# A nanobody on the helices of an Enterococcus protein

The starting design is a 122-residue nanobody that sits against helices of its target, a 5-bromo-4-chloroindolyl phosphate hydrolysis family protein from Enterococcus faecalis.

Target sequence, possibly a single domain: LRRYKKIVKKTYIISYNELTNKSRNLKKIEQVELGVASAKGIFKHLVKYPEAITHFSDFLYHKVPEILRASERFLSIKEDKLSTEEITLATNGILSTIRVLSESITDDYEKLVSEASEEISLSKKLVERKNG

Starting nanobody: QVQLVESGGGLVQAGGSLRLSCAASGSISDFRRMGWYRQAPGKQRELVAVISSGGGITYADSVEGRSTISSDNAKNTVYLQLSSLKPEDTAVYYCNAKRLLDPRYRGSGNYWGQGTQVTVSS

Computed backbone of the complex, before any changes:
């Protein structure tokens, strides 16, 4: 992965984290779904193993931009002092979208961790066979 | 296939307490998180409390200080103790669990119980 592309994608995750910390609602979602923590974990892996980026295209090009955009929209609407039924419904819908995306990002991280765990187990078995 | 069965709901006087139980049909160590949500008539379902597999606990502001979530891995059960109950706590309480990713199972890995009614009278 080129340094420029790494910096841009890191900026998206940093912004997502910063926006999450600005809202009690977004912090509660993070405590439950761990989307920010999971996104950081995936990015850390992609920095170390750039060849894996093709397996995380949806994460990088769809989920991260979408959850960042949804978080920005939520905070923008919450700054509006007017509260109507339509505004309340819109903010609840946006929170639901953020929740689903956060859960999905964490699903991606679990797949990553699960695959790494299997690889370590197989390597251990191969070493044990050689020594035995 | 995971089944979640809630119990412990009922009618209680304001200021009283209830302990809700959610028994899982499988090992709760297989879940990323388990918790309780509630839905009052005409309102959206809202988080009440969640316990994660790492032991982290989150409460909604409306019940923080008046509720305790805990788990018993040996009984595959999660509990929600509610105290100082208010009429505003009247709702159907749902158990929710998110399974750790398992290729043997299709779907989101989210499971919901049938709900248990809590009614707080003044």
């Amino acid at each position: 992965l080129r340094r420029y592309k790494k910096i841009v994608k890191k900026t998206y995750i940093i912004s997502y984290n910063e926006l999450t910390n600005k809202s009690r609602n977004l912090k509660k979602i993070e405590q439950v779904e761990l989307g920010v923590a999971s996104a950081k974990g995936i990015f850390k892996h992609l920095v170390k193993y750039p060849e894996a980026i093709t397996h995380f295209s949806d994460f990088l090009y769809h989920k991260v931009p979408e959850i960042l955009r949804a978080s920005e929209r939520f905070l923008s609407i919450k700054e509006d002092k007017l509260s109507t039924e339509e505004i309340t419904l819109a903010t609840n819908g946006i929170l639901s979208t953020i929740r689903v995306l956060s859960e999905s990002i964490t699903d991606d991280y679990e797949k990553l961790v699960s695959e790494a765990s299997e690889e370590i187990s197989l390597s251990k078995k191969l070493v044990e066979r050689k020594n035995g | 296939q995971v089944q979640l069965v809630e119990s412990g709901g009922g009618l209680v006087q304001a200021g009283g307490s209830l302990r809700l139980s959610c028994a899982a049909s499988g090992s709760i160590s297989d879940f990323r998180r388990m918790g309780w949500y509630r839905q009052a008539p005409g309102k959206q379902r809202e988080l009440v409390a969640v316990i994660s597999s790492g032991g982290g606990i989150t409460y909604a502001d409306s019940v923080e200080g008046r509720s305790t979530i805990s788990s018993d891995n040996a009984k595959n059960t999660v509990y929600l103790q509610l105290s100082s109950l208010k009429p505003e706590d009247t709702a159907v309480y749902y158990c929710n669990a998110k399974r750790l990713l398992d290729p043997r199972y299709r779907g989101s890995g989210n499971y919901w119980g049938q709900g248990t009614q809590v009614t707080v009278s003044s």

Numbering is sequential along each chain and follows no antibody scheme. Among the binder's recognition loops, CDR2 lies against target Lys28, Gln31 and Val32, while CDR1 and CDR3 face an acidic surface that includes Glu33, Glu103, Asp107 and Glu110.

None of these binders has been made or tested, so every structure and binding effect is a prediction. Each variant is compared with the working design, the best one up to that point.

## Across the three loops

Problem: Is mutating arginine 33 to threonine harmful or helpful to the complex?

Solution: Very harmful, the prediction says. In CDR1, Arg33 forms a salt bridge with target Glu33, which short, uncharged threonine cannot do. The variant has no reliable modelled placement, so blaming the lost bridge is an inference. Arg33 stays.

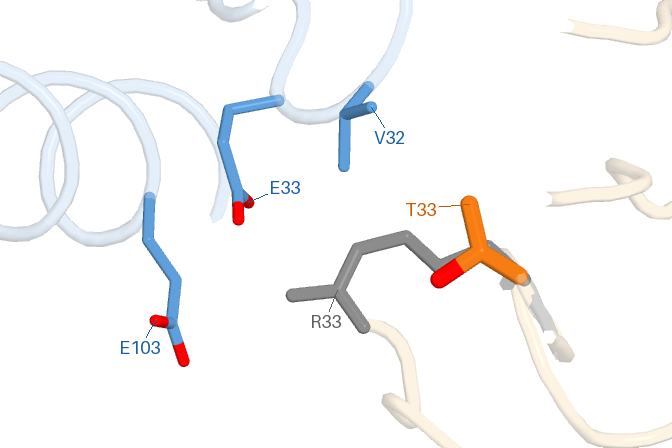
Arginine 33 (gray) to threonine (orange), overlaid on the earlier pose, with target Val32, Glu33 and Glu103 in blue. These views use one predicted model apiece and draw its polar contacts as dashes; the text goes by what most predictions agree on, which may be fewer bonds.

Problem: Is proline 103 to histidine a gain-of-affinity mutation?

Solution: Yes, predicted affinity improves. Pro103 in CDR3 has no lasting contact, whereas histidine rests against target Lys111, Ser114, Glu115 and Glu118, hydrogen bonding to Ser114, Glu118 and the Glu115 backbone. Binder Arg104 also gains a salt bridge to Glu118, though Thr58 loses its hydrogen bond to target Gln31. A ring that both donates and accepts hydrogen bonds probably suits this polar helix. His103 joins the working design.

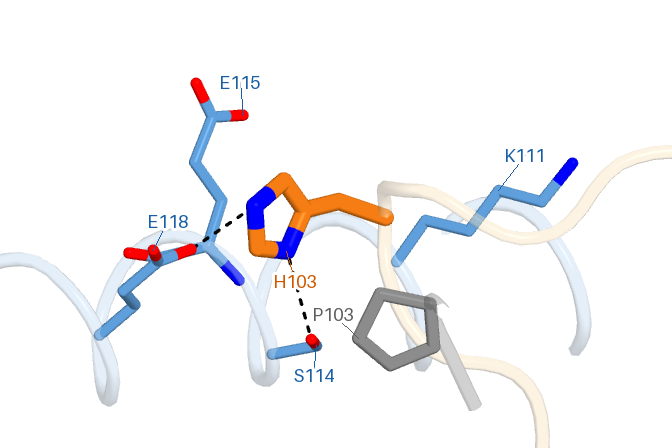
Proline 103 to histidine in the new pose, with target Lys111, Ser114, Glu115 and Glu118.

Problem: Should glycine 56 to glutamate be avoided?

Solution: No, it boosts predicted binding. Glycine in CDR2 only grazes target Gln31 and Val32, and glutamate only grazes Gln31. Elsewhere, binder Thr58 and Asp61 gain packing against target Gln31 and Arg24, while binder Arg33, Leu47 and Thr58 lose other contacts. This exchange does not clearly explain the gain. Glu56 is carried forward.

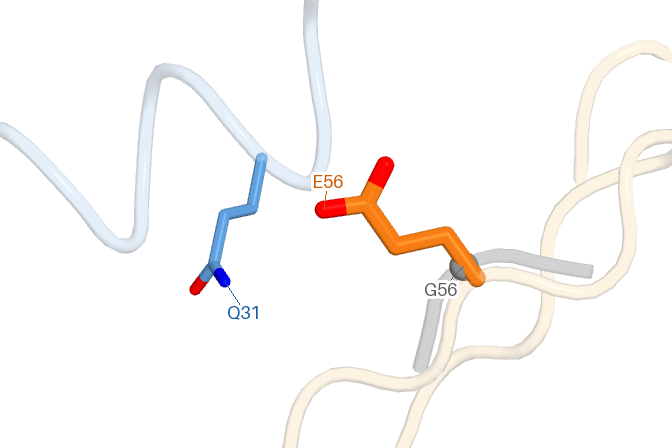
Glycine 56 to glutamate in the new pose, beside target Gln31.

Problem: Tighter or looser binding after leucine 101 to asparagine?

Solution: Neither, really, as modelled. This CDR3 leucine lies against target Asp107 and Lys111, and its backbone hydrogen bonds to Glu110. Asparagine gives up Lys111, keeps the rest and adds a hydrogen bond to the Asp107 backbone, while binder Asp102 gains one to target Ser114. The changes may cancel, and Leu101 stays.

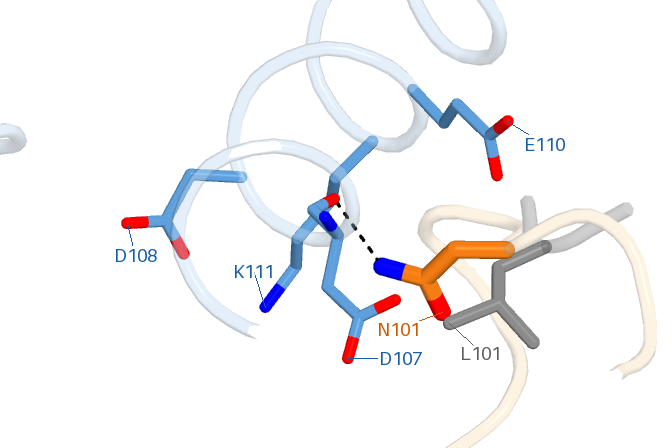
Leucine 101 to asparagine, with target Asp107, Asp108, Glu110 and Lys111.

Problem: Does tyrosine 59 to phenylalanine harm or help the complex?

Solution: Neither; it is predicted to be roughly neutral. Both residues hydrogen bond to target Lys28 through the CDR2 backbone, so the tyrosine hydroxyl appears dispensable. Tyr59 is retained.

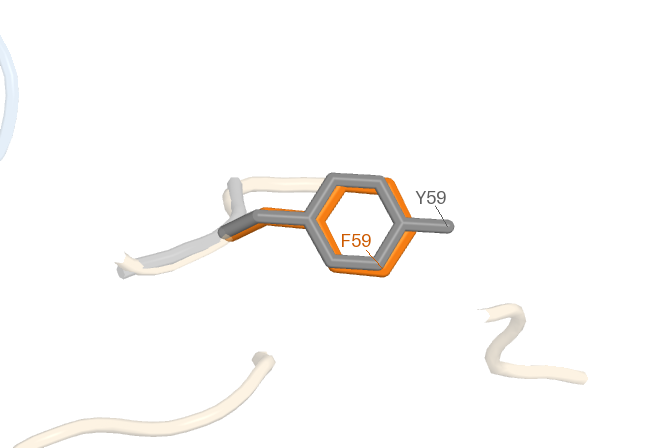
Tyrosine 59 to phenylalanine, with no target residue near enough to draw.

Problem: Does arginine 32 to histidine bring a gain in affinity?

Solution: No, it sharply reduces predicted affinity. Arg32 in CDR1 forms salt bridges with target Asp107 and Glu110 and presses against Thr106 and Glu110. Histidine is shorter and mostly uncharged, so it probably cannot span those acids, although the variant's pose is too uncertain to tell. Arg32 stays.

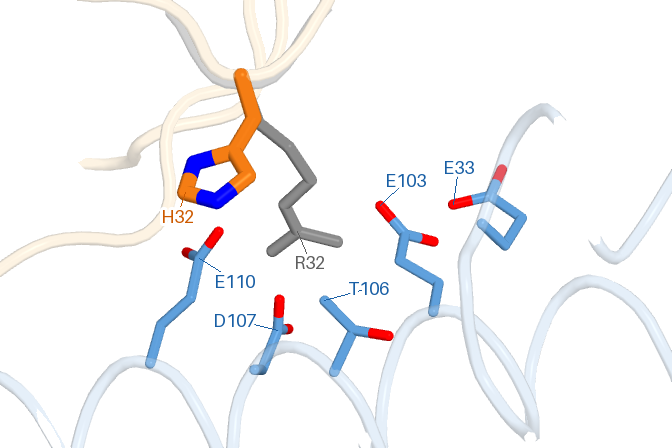
Arginine 32 to histidine, overlaid on the earlier pose near target Thr106, Asp107 and Glu110.

Problem: Should glutamate 56 to aspartate be avoided?

Solution: Not necessarily; the computed effect is neutral. The shorter acid keeps the charge and loses only a faint touch on target Gln31, which suggests that this contact contributes little. Glu56 remains.

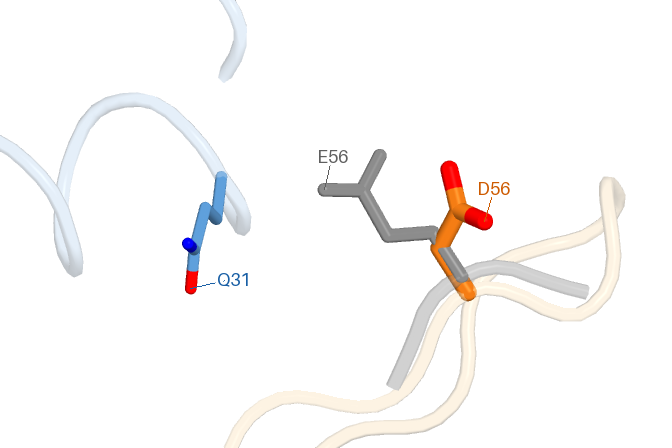
Glutamate 56 to aspartate, beside target Gln31.

Problem: Is binding tighter or looser after arginine 32 to valine?

Solution: Far looser, by prediction. Small, nonpolar valine has no way to replace the salt bridges to target Asp107 and Glu110, and no dependable pose emerges. Together with the histidine variant, this suggests a need for reach and positive charge. The arginine is kept.

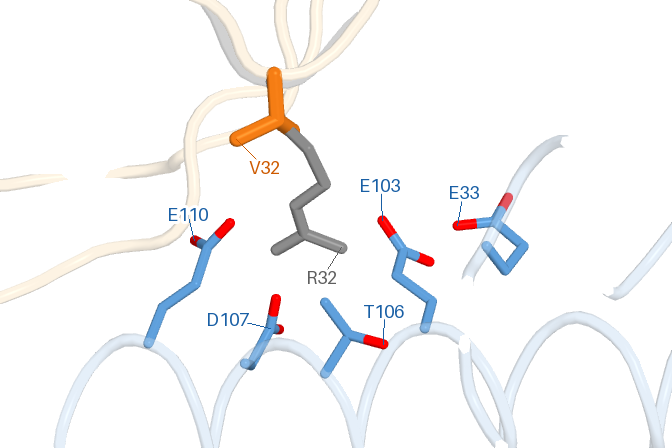
Arginine 32 to valine, overlaid on the earlier pose near target Thr106, Asp107 and Glu110.

## CDR3 and the helix it faces

Problem: Is arginine 104 to histidine harmful or helpful?

Solution: Neither; modelled binding holds about level. A hydrogen bond replaces the salt bridge to target Glu118, so a full positive charge seems unnecessary here. The working design keeps Arg104.

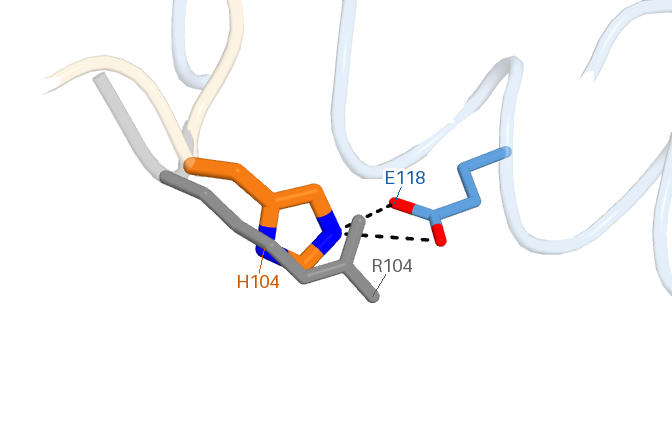
Arginine 104 to histidine, with target Glu118.

Problem: Is binder arginine 99 to glutamate a gain-of-affinity mutation?

Solution: No, predicted affinity is essentially unchanged. Either residue merely brushes target Glu110. Reversing a charge near an acid can be costly, but this position is probably too peripheral for it to matter. The mutation is not adopted.

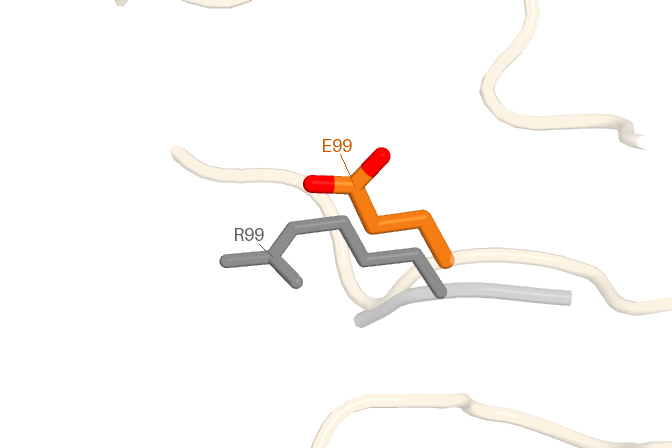
Binder arginine 99 to glutamate, with no target residue close enough to show.

Problem: Should histidine 103 to glycine be avoided?

Solution: Yes, predicted binding drops. The hydrogen bonds to target Ser114 and Glu118 disappear, and glycine only skims Lys111, Ser114 and Glu115. Losing the ring is the likely cause, perhaps along with a more flexible loop. His103 stays.

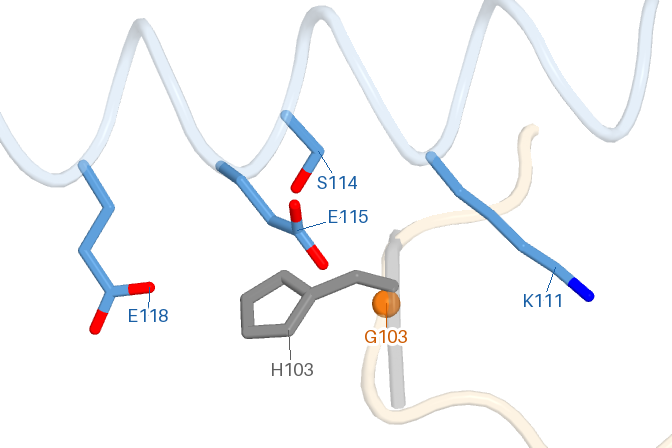
Histidine 103 to glycine, with target Lys111, Ser114, Glu115 and Glu118.

Problem: Tighter or looser binding after arginine 104 to leucine?

Solution: Neither is expected. Leucine loses the salt bridge to target Glu118 and makes no stable contact in its place. The bridge apparently adds little, as is common when water competes for both charges. Arg104 remains.

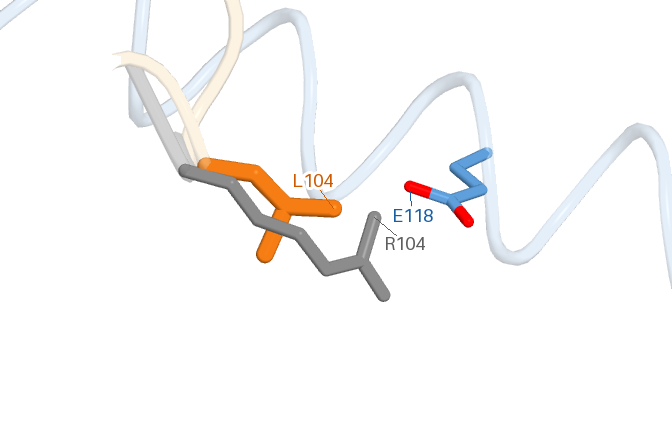
Arginine 104 to leucine, with target Glu118.

Problem: Is returning histidine 103 to proline harmful or helpful?

Solution: Strongly harmful to the computed complex. Histidine's packing and hydrogen bonds give way to glancing contact with target Ser114 and Glu118, and binder Arg104 loses its salt bridge. Proline cannot donate hydrogen bonds and restricts the backbone, which may be why it fares worse than glycine. His103 is kept.

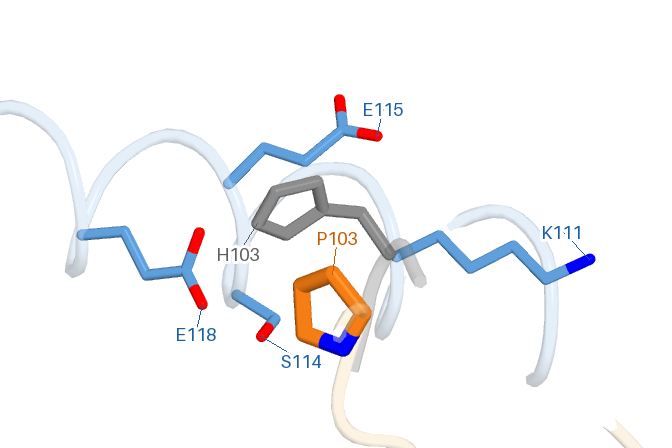
Histidine 103 to proline, with target Lys111, Ser114, Glu115 and Glu118.

Problem: Does arginine 104 to tyrosine raise affinity?

Solution: No, computed affinity stays about the same. Tyrosine leans on target Glu118 and hydrogen bonds to it in place of the salt bridge. With charged, aromatic and aliphatic residues faring alike, the position looks permissive. Arg104 stays.

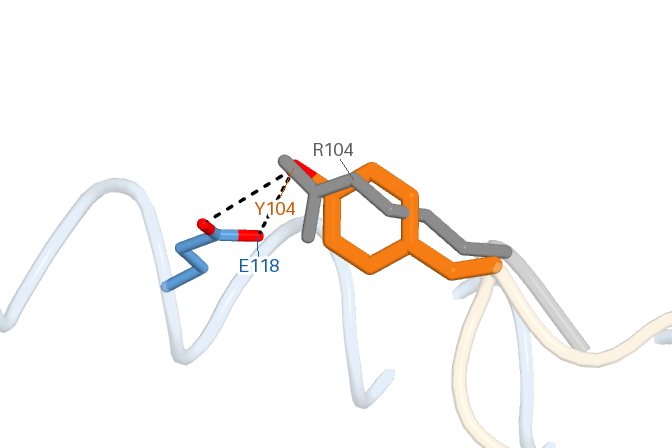
Arginine 104 to tyrosine, with target Glu118.

## Around CDR2 and binder position 101

Problem: Should tyrosine 59 to histidine be avoided?

Solution: Not necessarily; it is predicted to be neutral. The hydrogen bond to target Lys28 survives, as it does with phenylalanine, presumably because the binder's backbone supplies it whichever ring is attached. Tyr59 remains.

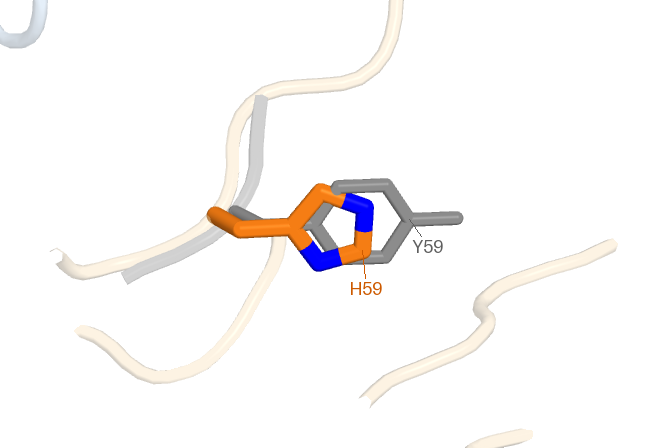
Tyrosine 59 to histidine, with no target residue within drawing range.

Problem: Tighter or looser binding after leucine 101 to arginine?

Solution: Neither, in the prediction. Arginine preserves the packing against target Asp107 and Lys111 and the backbone hydrogen bond to Glu110, but brings a like charge near Lys111. Leucine, asparagine and arginine all share that backbone bond and the Asp107 contact, which may explain their similar results. Leu101 is retained.

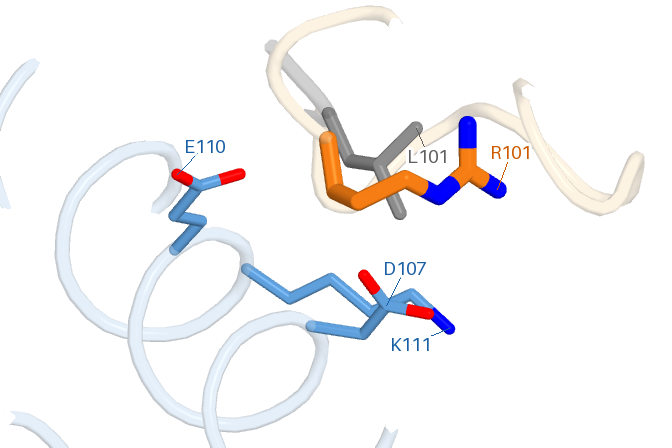
Leucine 101 to arginine, with target Asp107, Glu110 and Lys111.

Problem: Is valine 50 to tryptophan harmful or helpful to the complex?

Solution: It is predicted to be severely harmful. Val50 in CDR2 makes a nonpolar contact with target Val32. The much larger indole ring probably does not fit there, though the variant cannot be placed reliably enough to show a clash. Val50 stays.

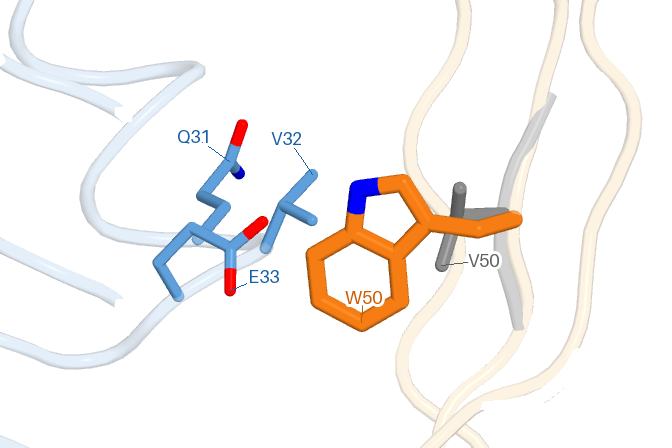
Valine 50 to tryptophan, overlaid on the earlier pose near target Gln31, Val32 and Glu33.

Problem: Is threonine 58 to aspartate a gain-of-affinity mutation?

Solution: Yes, modelled affinity improves. Threonine in CDR2 sits against target Lys28, Gln31 and Val32. Aspartate keeps only the Lys28 contact but adds a salt bridge to target Arg99, so an acid plausibly suits this basic patch. Binder Arg32 also gains a bridge to target Glu33 and a hydrogen bond to the target's Glu103 backbone. These gains apparently outweigh the bonds that binder Tyr59 and Asp61 lose to Lys28. Asp58 enters the working design.

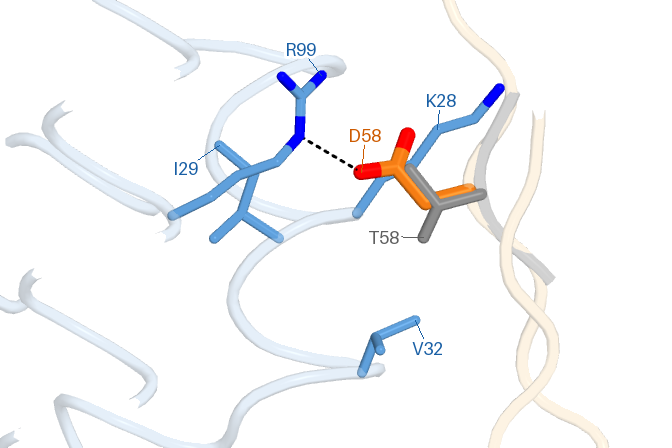
Threonine 58 to aspartate in the new pose, with target Lys28, Ile29, Val32 and Arg99.

## The whole interface

The best design combines proline 103 to histidine, glycine 56 to glutamate and threonine 58 to aspartate, and is predicted to bind far better than the start.

Final nanobody: QVQLVESGGGLVQAGGSLRLSCAASGSISDFRRMGWYRQAPGKQRELVAVISSGGEIDYADSVEGRSTISSDNAKNTVYLQLSSLKPEDTAVYYCNAKRLLDHRYRGSGNYWGQGTQVTVSS

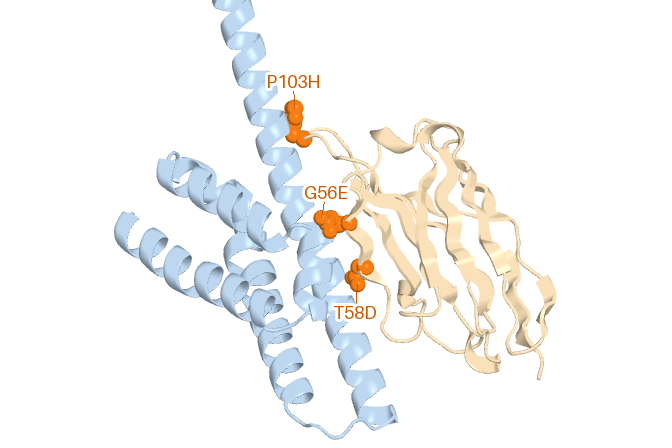
The final complex, with the target pale blue, the binder pale orange and the mutated side chains as orange spheres.

Against this target, the predictions favor matching each patch's charge. Long, positive arginines at binder positions 32 and 33 meet the acidic surface, while aspartate at 58 meets target Lys28 and Arg99. They also favor a compact, nonpolar valine at 50 against target Val32, and histidine at 103 to pack and hydrogen bond around target Ser114 and Glu118. Either acid serves at binder position 56, for reasons the contacts leave unclear.

Binder positions 59, 99, 101 and 104 tolerate the replacements tried, so a visible contact, even a salt bridge, need not be an important one. The predictions argue against shorter, uncharged residues at 32 or 33, a bulky ring at 50, and glycine or proline at 103.